# Side-chain substitutions in a minibinder against the UPF0102 protein E6J80_06685

The target is the bacterial UPF0102 protein E6J80_06685: MRVGQGRRDLGQHGEREAEKFLCAQRYAIVARNYRSPFGEIDLIALDHLTIVFVEVRTHTGEAFGDPLESVTARKQRQIAKTALHYLSCHRLHGRAARFDVIGIRWEGEGAHLTHIKGAFDLPRSL

The starting design is a minibinder of 65 residues: MLKGKSKKEKKKKRNWRKWIKALKKFFRTADKIIEELGLSKEEAQELYKELMKEFDKIEDKYLGQ

Folding the sequences together gives this model.
Amino acid sequence: MRVGQGRRDLGQHGEREAEKFLCAQRYAIVARNYRSPFGEIDLIALDHLTIVFVEVRTHTGEAFGDPLESVTARKQRQIAKTALHYLSCHRLHGRAARFDVIGIRWEGEGAHLTHIKGAFDLPRSL
Amino acid sequence: MLKGKSKKEKKKKRNWRKWIKALKKFFRTADKIIEELGLSKEEAQELYKELMKEFDKIEDKYLGQ
């Protein structure tokens, strides 16, 4: 029996929907809610041989616009620090990697997903 | 450059690329130190944390928002 309440956070609901979407696109999920001293990443996935660091943005009600614009510069920097920490800790420096944003807008019982691949740049080489 | 917004967006993209390249060098350098000295996982995490404290000060001063 799990400790705590049976109610789940709306943010966790959005992350599960993003995970379902990525799995349907044949991504493999390798980490959820990865934490570092610098921040956390919602999902880490494999798109073939490419490591994909995914930020999930959920909107309810009247929120509109590009999900990338809702990811602040400060948040992008936190994601980048955490991603590079992950790559260092797992010795994946030479692996192709990118940053993606998935925006989820709840519309009644359904969800509308926007997937932005390479939402902000992660250069392959120095 | 045709528009001011387009100039600003190109500059932000160049600054981001510079910053992320510096961040990559930071981690690679730290990793080389960790390997050379044979640091434990705990020592490595402390090194990342302490070095990033100083990197964050530079980031805040020059990049701001």

The site centres on a target helix that presents basic Arg77 and Lys81, nonpolar Ala80 and Leu84, and polar His85 and Ser88. Target loops add Phe38, His93 and the stretch from Phe120 to Leu126. The binder meets this surface with two helices, the first contributing residues from Trp16 to Asp31 and the second from Gln45 to Glu59.

All structures here are computed models, and the effects on binding are predicted from them rather than measured. Each variant is made from, and compared with, the best design so far, called the incumbent.

## Methionine in place of Asp31 and asparagine in place of Tyr48

With methionine at 31 and asparagine at 48, predicted binding is far weaker than for the incumbent. Asp31 hydrogen-bonds to target Ser88 and His93, whereas methionine only rests against Ser88. Tyr48 lies against target His85, which the shorter asparagine scarcely reaches. Binder Ile20 also loses target Leu122, and binder Gln45 its hydrogen bond to His85. This variant alone cannot apportion the cost.

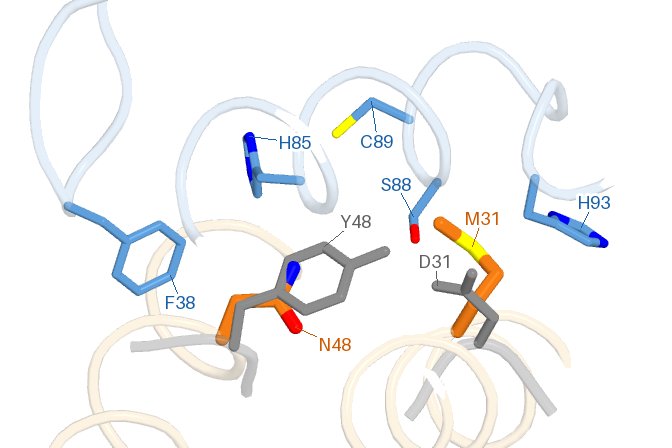
Methionine replaces Asp31 and asparagine replaces Tyr48 near target Phe38, His85, Ser88 and His93, with old side chains gray, new ones orange and target residues blue. Each close-up shows one of several predicted models, with close polar atoms joined by dashes; the text counts only contacts that most of the models share.

## Leucine in place of Phe27 and histidine in place of Met52

Bearing these two substitutions, the binder is predicted to bind far less strongly. In the incumbent, Phe27 sits against target Phe38, Leu84 and His85, and Met52 against target Phe38 and Lys81. The variant cannot be placed reliably, so its contacts are unknown. Shrinking one side chain and making the other more polar may disrupt their shared packing around Phe38.

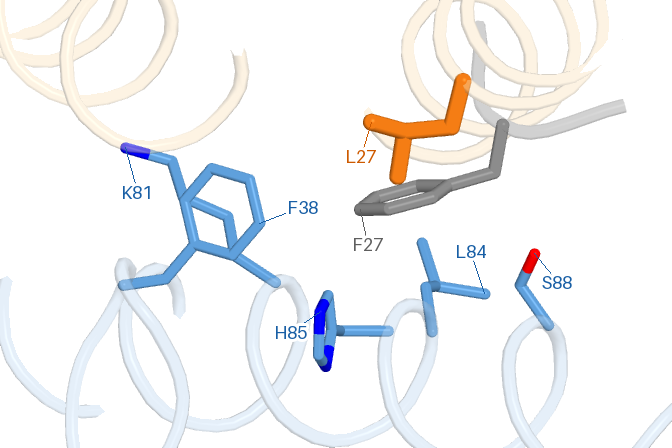
Leucine replaces Phe27 beside target Phe38, Leu84 and His85.

## Tryptophan in place of Met52

Incorporating tryptophan at 52 is expected to reduce affinity sharply. No dependable bound arrangement emerges. Methionine is slender and flexible, and a rigid indole plausibly cannot fit the space it occupies beside target Phe38 and Lys81.

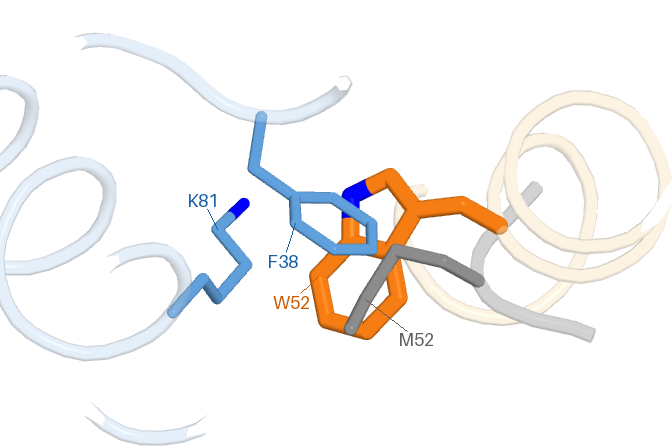
Tryptophan replaces Met52 beside target Phe38 and Lys81.

## Aspartate in place of Phe27

Consider aspartate at 27. Relative to the incumbent, predicted affinity is greatly lowered, and the binder's position becomes uncertain. A short carboxylate probably cannot cover target Phe38, Leu84 and His85 as the phenyl ring does, and burying its charge would carry a desolvation cost.

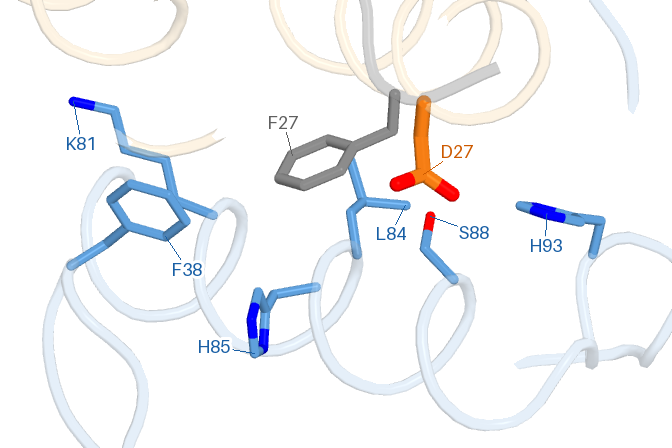
Aspartate replaces Phe27 near target Phe38, Leu84 and His85, with the variant laid onto the earlier design's pose.

## Valine in place of Phe27

For valine at 27, the prediction is much worse binding. The model offers no trustworthy contacts to replace those of the ring. Valine is nonpolar but small and branched close to the backbone, which suggests that hydrophobicity alone is insufficient here.

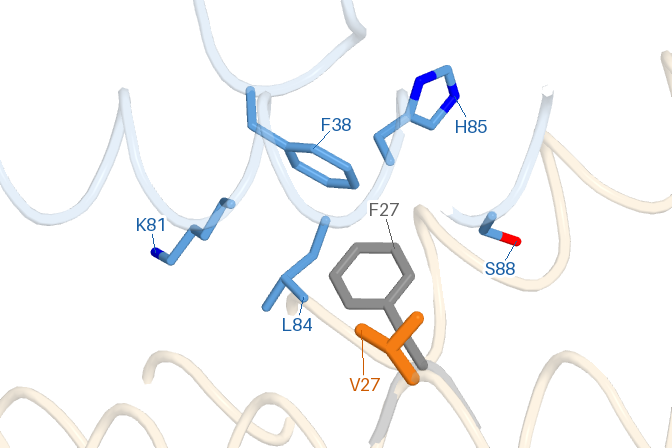
Valine replaces Phe27 among target Phe38, Lys81, Leu84 and His85.

## Tryptophan in place of Asp56

With tryptophan at 56, computed binding is far weaker than for the incumbent. Asp56 forms a salt bridge with target Lys81, which a neutral indole cannot reproduce. Because the variant has no well-defined placement, the lost charge and the added bulk both remain possible causes.

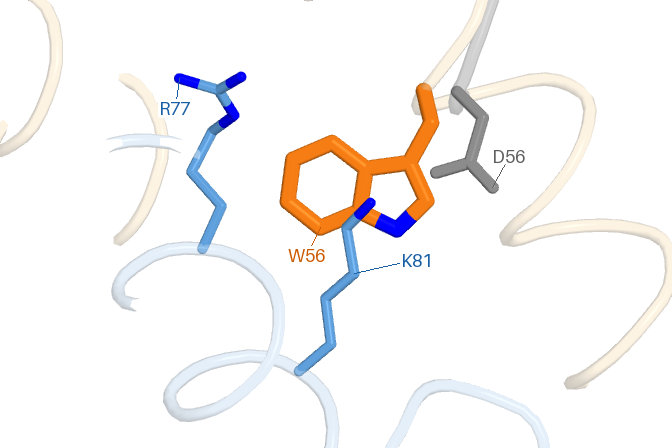
Tryptophan replaces Asp56 near target Arg77 and Lys81, with the variant superimposed on the earlier design's pose.

## Phenylalanine in place of Trp19 and glutamate in place of Met52

Bearing this pair of substitutions, the binder is predicted to bind with about unchanged strength, and the incumbent stays. Trp19 spans target Arg77, Ala80 and Lys81, while phenylalanine keeps only Arg77. Glu52 retains methionine's contact with target Phe38 but loses Lys81, forming no salt bridge despite its charge. Elsewhere, binder Lys21 gains target Leu126 and binder Tyr48 gains target Pro37 and Phe38, although binder Gln45 loses its hydrogen bond. These gains may offset the losses.

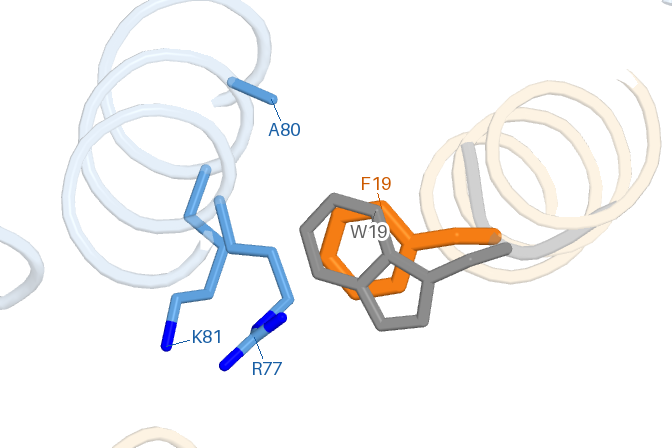
Phenylalanine replaces Trp19 beside target Arg77, Ala80 and Lys81.

## Valine in place of Trp19

Incorporating valine at 19 is predicted to reduce affinity severely. The complex is too uncertain to read, but valine is probably too short to lie along target Arg77, Ala80 and Lys81. The tolerance of phenylalanine, albeit within a pair, suggests a need for a broad aromatic face.

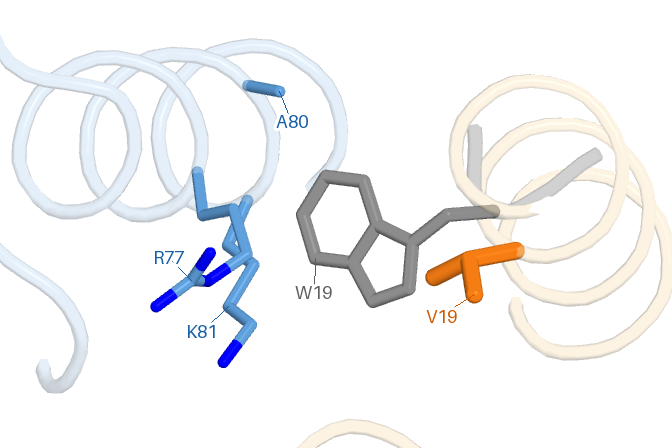
Valine replaces Trp19 near target Arg77, Ala80 and Lys81.

## Glutamine in place of Met52

Consider glutamine at 52. Modelled affinity is lowered relative to the incumbent. Glutamine keeps target Phe38 but loses Lys81, and binder Trp19 no longer contacts target Arg77, Ala80 or Lys81. Binder Asp31 gains a salt bridge to target Arg91, and binder Tyr48 reaches target Pro37 and Phe38, apparently without compensating. Methionine may therefore help to seat Trp19 as well as making its own contacts.

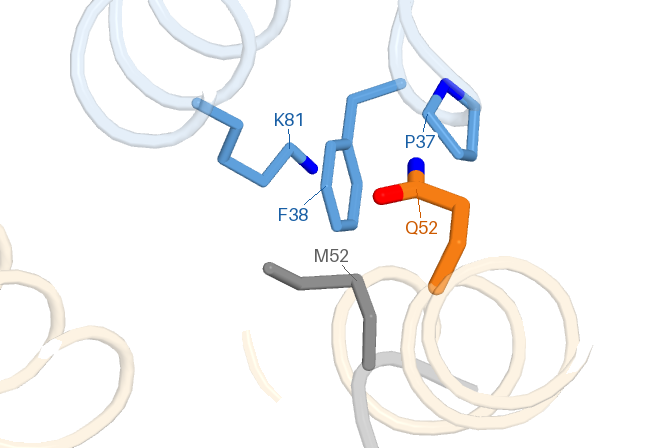
Glutamine replaces Met52 near target Pro37, Phe38 and Lys81.

## Threonine in place of Phe27

For threonine at 27, the computed verdict is far worse binding. No credible docking geometry results. Threonine resembles valine in shape but carries a hydroxyl, so it likely leaves the surface formed by target Phe38, Leu84 and His85 just as poorly covered.

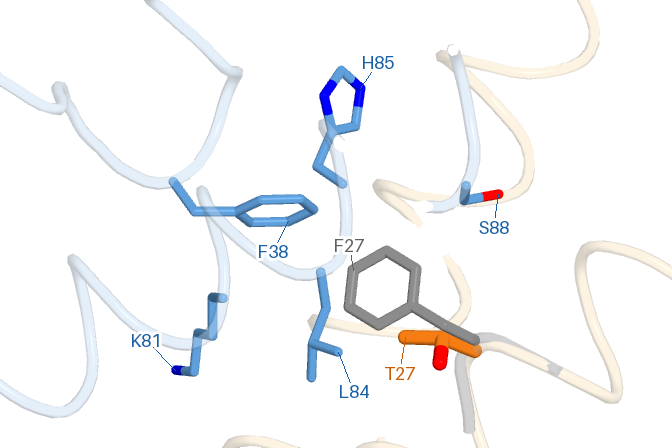
Threonine replaces Phe27 beside target Phe38, Leu84 and His85.

## Lysine in place of Phe27 and glutamine in place of Asp31

With lysine at 27 and glutamine at 31, predicted binding is much weaker than for the incumbent. The pair removes the aromatic ring and alters the hydrogen-bonding partner of target Ser88 and His93, and the new contacts cannot be established. Losing Phe27 could suffice, judging from the single substitutions, so glutamine's effect is unknown.

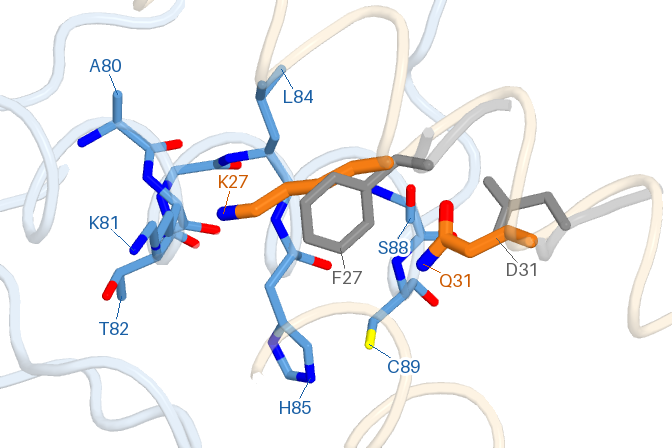
Lysine replaces Phe27 and glutamine replaces Asp31 near target Leu84, His85 and Ser88, with the variant overlaid on the earlier design's pose.

## Asparagine in place of Tyr48

Bearing asparagine at 48 alone, the binder is expected to bind less strongly. Tyrosine's packing against target His85 gives way to glancing contact with Phe38 and His85, and binder Gln45 again loses its hydrogen bond. The penalty is smaller than when methionine at 31 accompanies this substitution, implying that the methionine adds a cost in that pair.

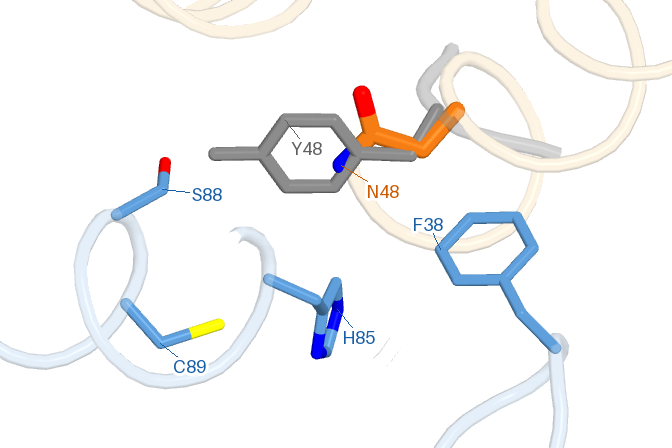
Asparagine replaces Tyr48 near target Phe38, His85, Ser88 and Cys89.

## Leucine in place of Arg17 and glutamate in place of Trp19

Incorporating leucine at 17 and glutamate at 19 is predicted to reduce affinity greatly. Arg17 lies against target Asp121 and Pro123 and forms a salt bridge with the former, which leucine cannot do. Glutamate might complement target Arg77 and Lys81 in charge, but it lacks tryptophan's packing surface. Without a reliable complex or either substitution on its own, the two effects are inseparable.

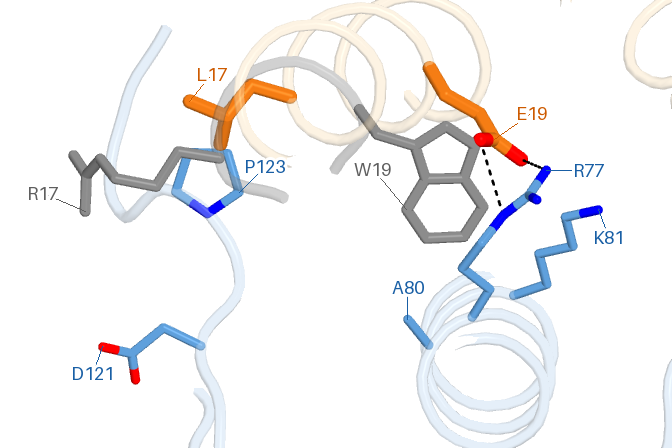
Leucine replaces Arg17 and glutamate replaces Trp19 near target Arg77, Lys81, Asp121 and Pro123.

## Leucine in place of Asp31

Consider leucine at 31. Relative to the incumbent, computed affinity is lowered. Leucine leans on target Arg91 but cannot make aspartate's hydrogen bonds to Ser88 and His93, and binder Trp19 loses its packing on the target helix. New contacts join the binder's Phe27 backbone, Lys49 and Asp60 to target Ser88, Pro37 and Arg77, respectively, yet seem insufficient. As with methionine, a nonpolar side chain appears ill suited to this polar patch.

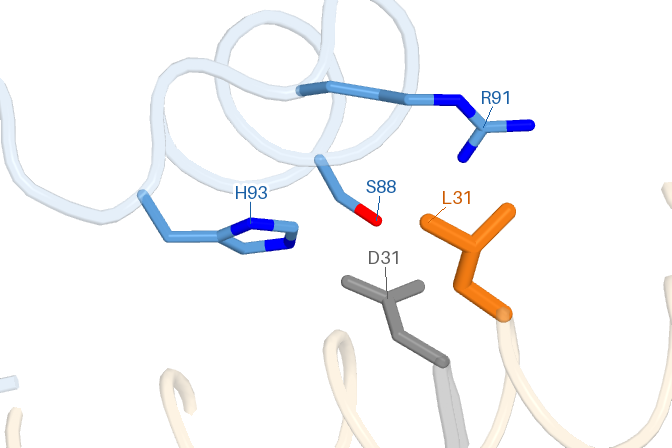
Leucine replaces Asp31 beside target Ser88, Arg91 and His93.

## Arginine in place of Tyr48

For arginine at 48, the prediction is better binding, and this variant becomes the incumbent. Where tyrosine packs against target His85, arginine only grazes Phe38, His85, Ser88 and Cys89. Binder Lys49 gains contact with target Pro37, while binder Gln45 loses its hydrogen bond to His85.

The contacts do not readily explain the gain. Asparagine gives up the same packing and hydrogen bond with the opposite result, so those losses cannot by themselves decide the outcome. Arginine's longer reach or greater helix propensity may contribute.

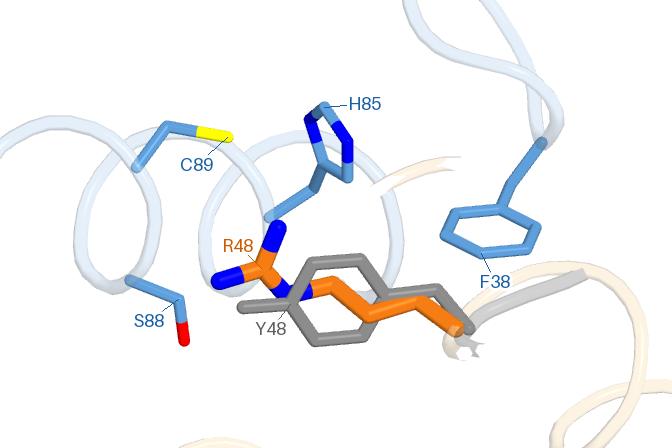
Arginine replaces Tyr48 near target Phe38, His85, Ser88 and Cys89.

## Methionine in place of Lys24 and valine in place of Lys49

With methionine at 24 and valine at 49 added to Arg48, predicted binding is stronger than for the incumbent, and both are carried forward. Lys24 touches target Leu84 and hydrogen-bonds to the backbone of Pro123 and Arg124. Methionine gives up those bonds but packs against both Leu84 and Pro123. Valine preserves the contact of Lys49 with target Pro37. Each substitution removes a positive charge beside nonpolar target residues, which may ease burial against a rather basic site, although neither can be credited separately.

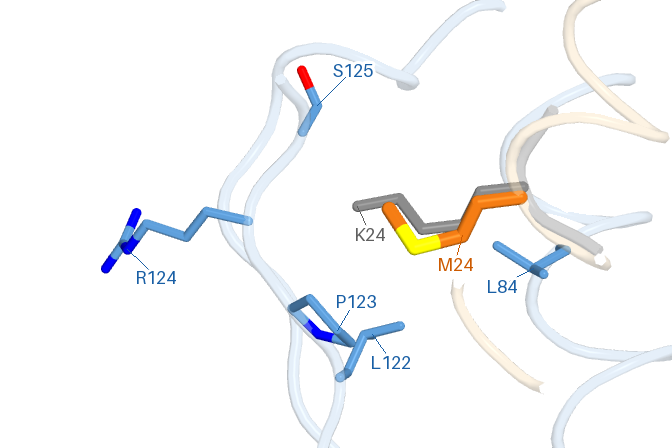
Methionine replaces Lys24 beside target Leu84, Pro123 and Arg124.

## The resulting design and what the target favors

The best design overall carries methionine in place of Lys24, arginine in place of Tyr48 and valine in place of Lys49, and is predicted to bind far more strongly than the starting design.

Its sequence is: MLKGKSKKEKKKKRNWRKWIKALMKFFRTADKIIEELGLSKEEAQELRVELMKEFDKIEDKYLGQ

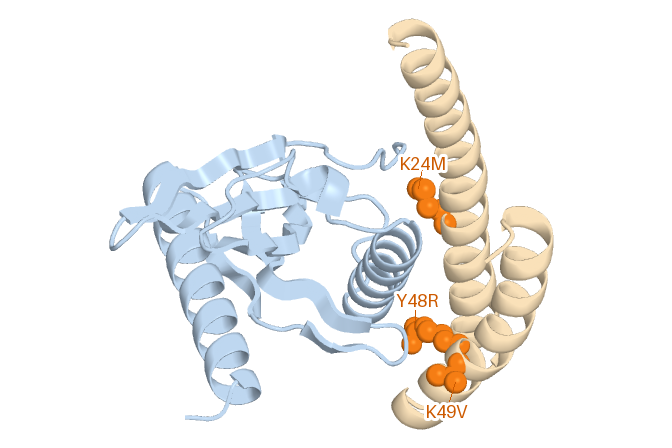
The whole final complex is shown with the target pale blue, the binder pale orange and the side chains that differ from the start as orange spheres.

The predictions favor an aromatic and hydrophobic core against the target helix and Phe38. Binder position 27 does best with phenylalanine, position 19 with an aromatic ring, and position 52 with flexible methionine, although glutamate there is tolerated alongside Phe19. Binder Trp16, Ile20 and Leu23 extend this core, but their importance is untested. Around it, the models favor nonpolar Met24 and Val49 as a pair, facing target Leu84, Pro123 and Pro37, and arginine over tyrosine or asparagine at 48.

The favored polar contacts are those of binder Asp31 with target Ser88 and His93, and binder Asp56 with target Lys81. Salt bridges from binder Arg17 to target Asp121, and from binder Glu59 to target Arg77 and Lys81, also persist, though no variant isolates them. The predictions argue against small or charged residues at 19 and 27, nonpolar residues at 31, glutamine alone at 52, and tryptophan at 52 or 56.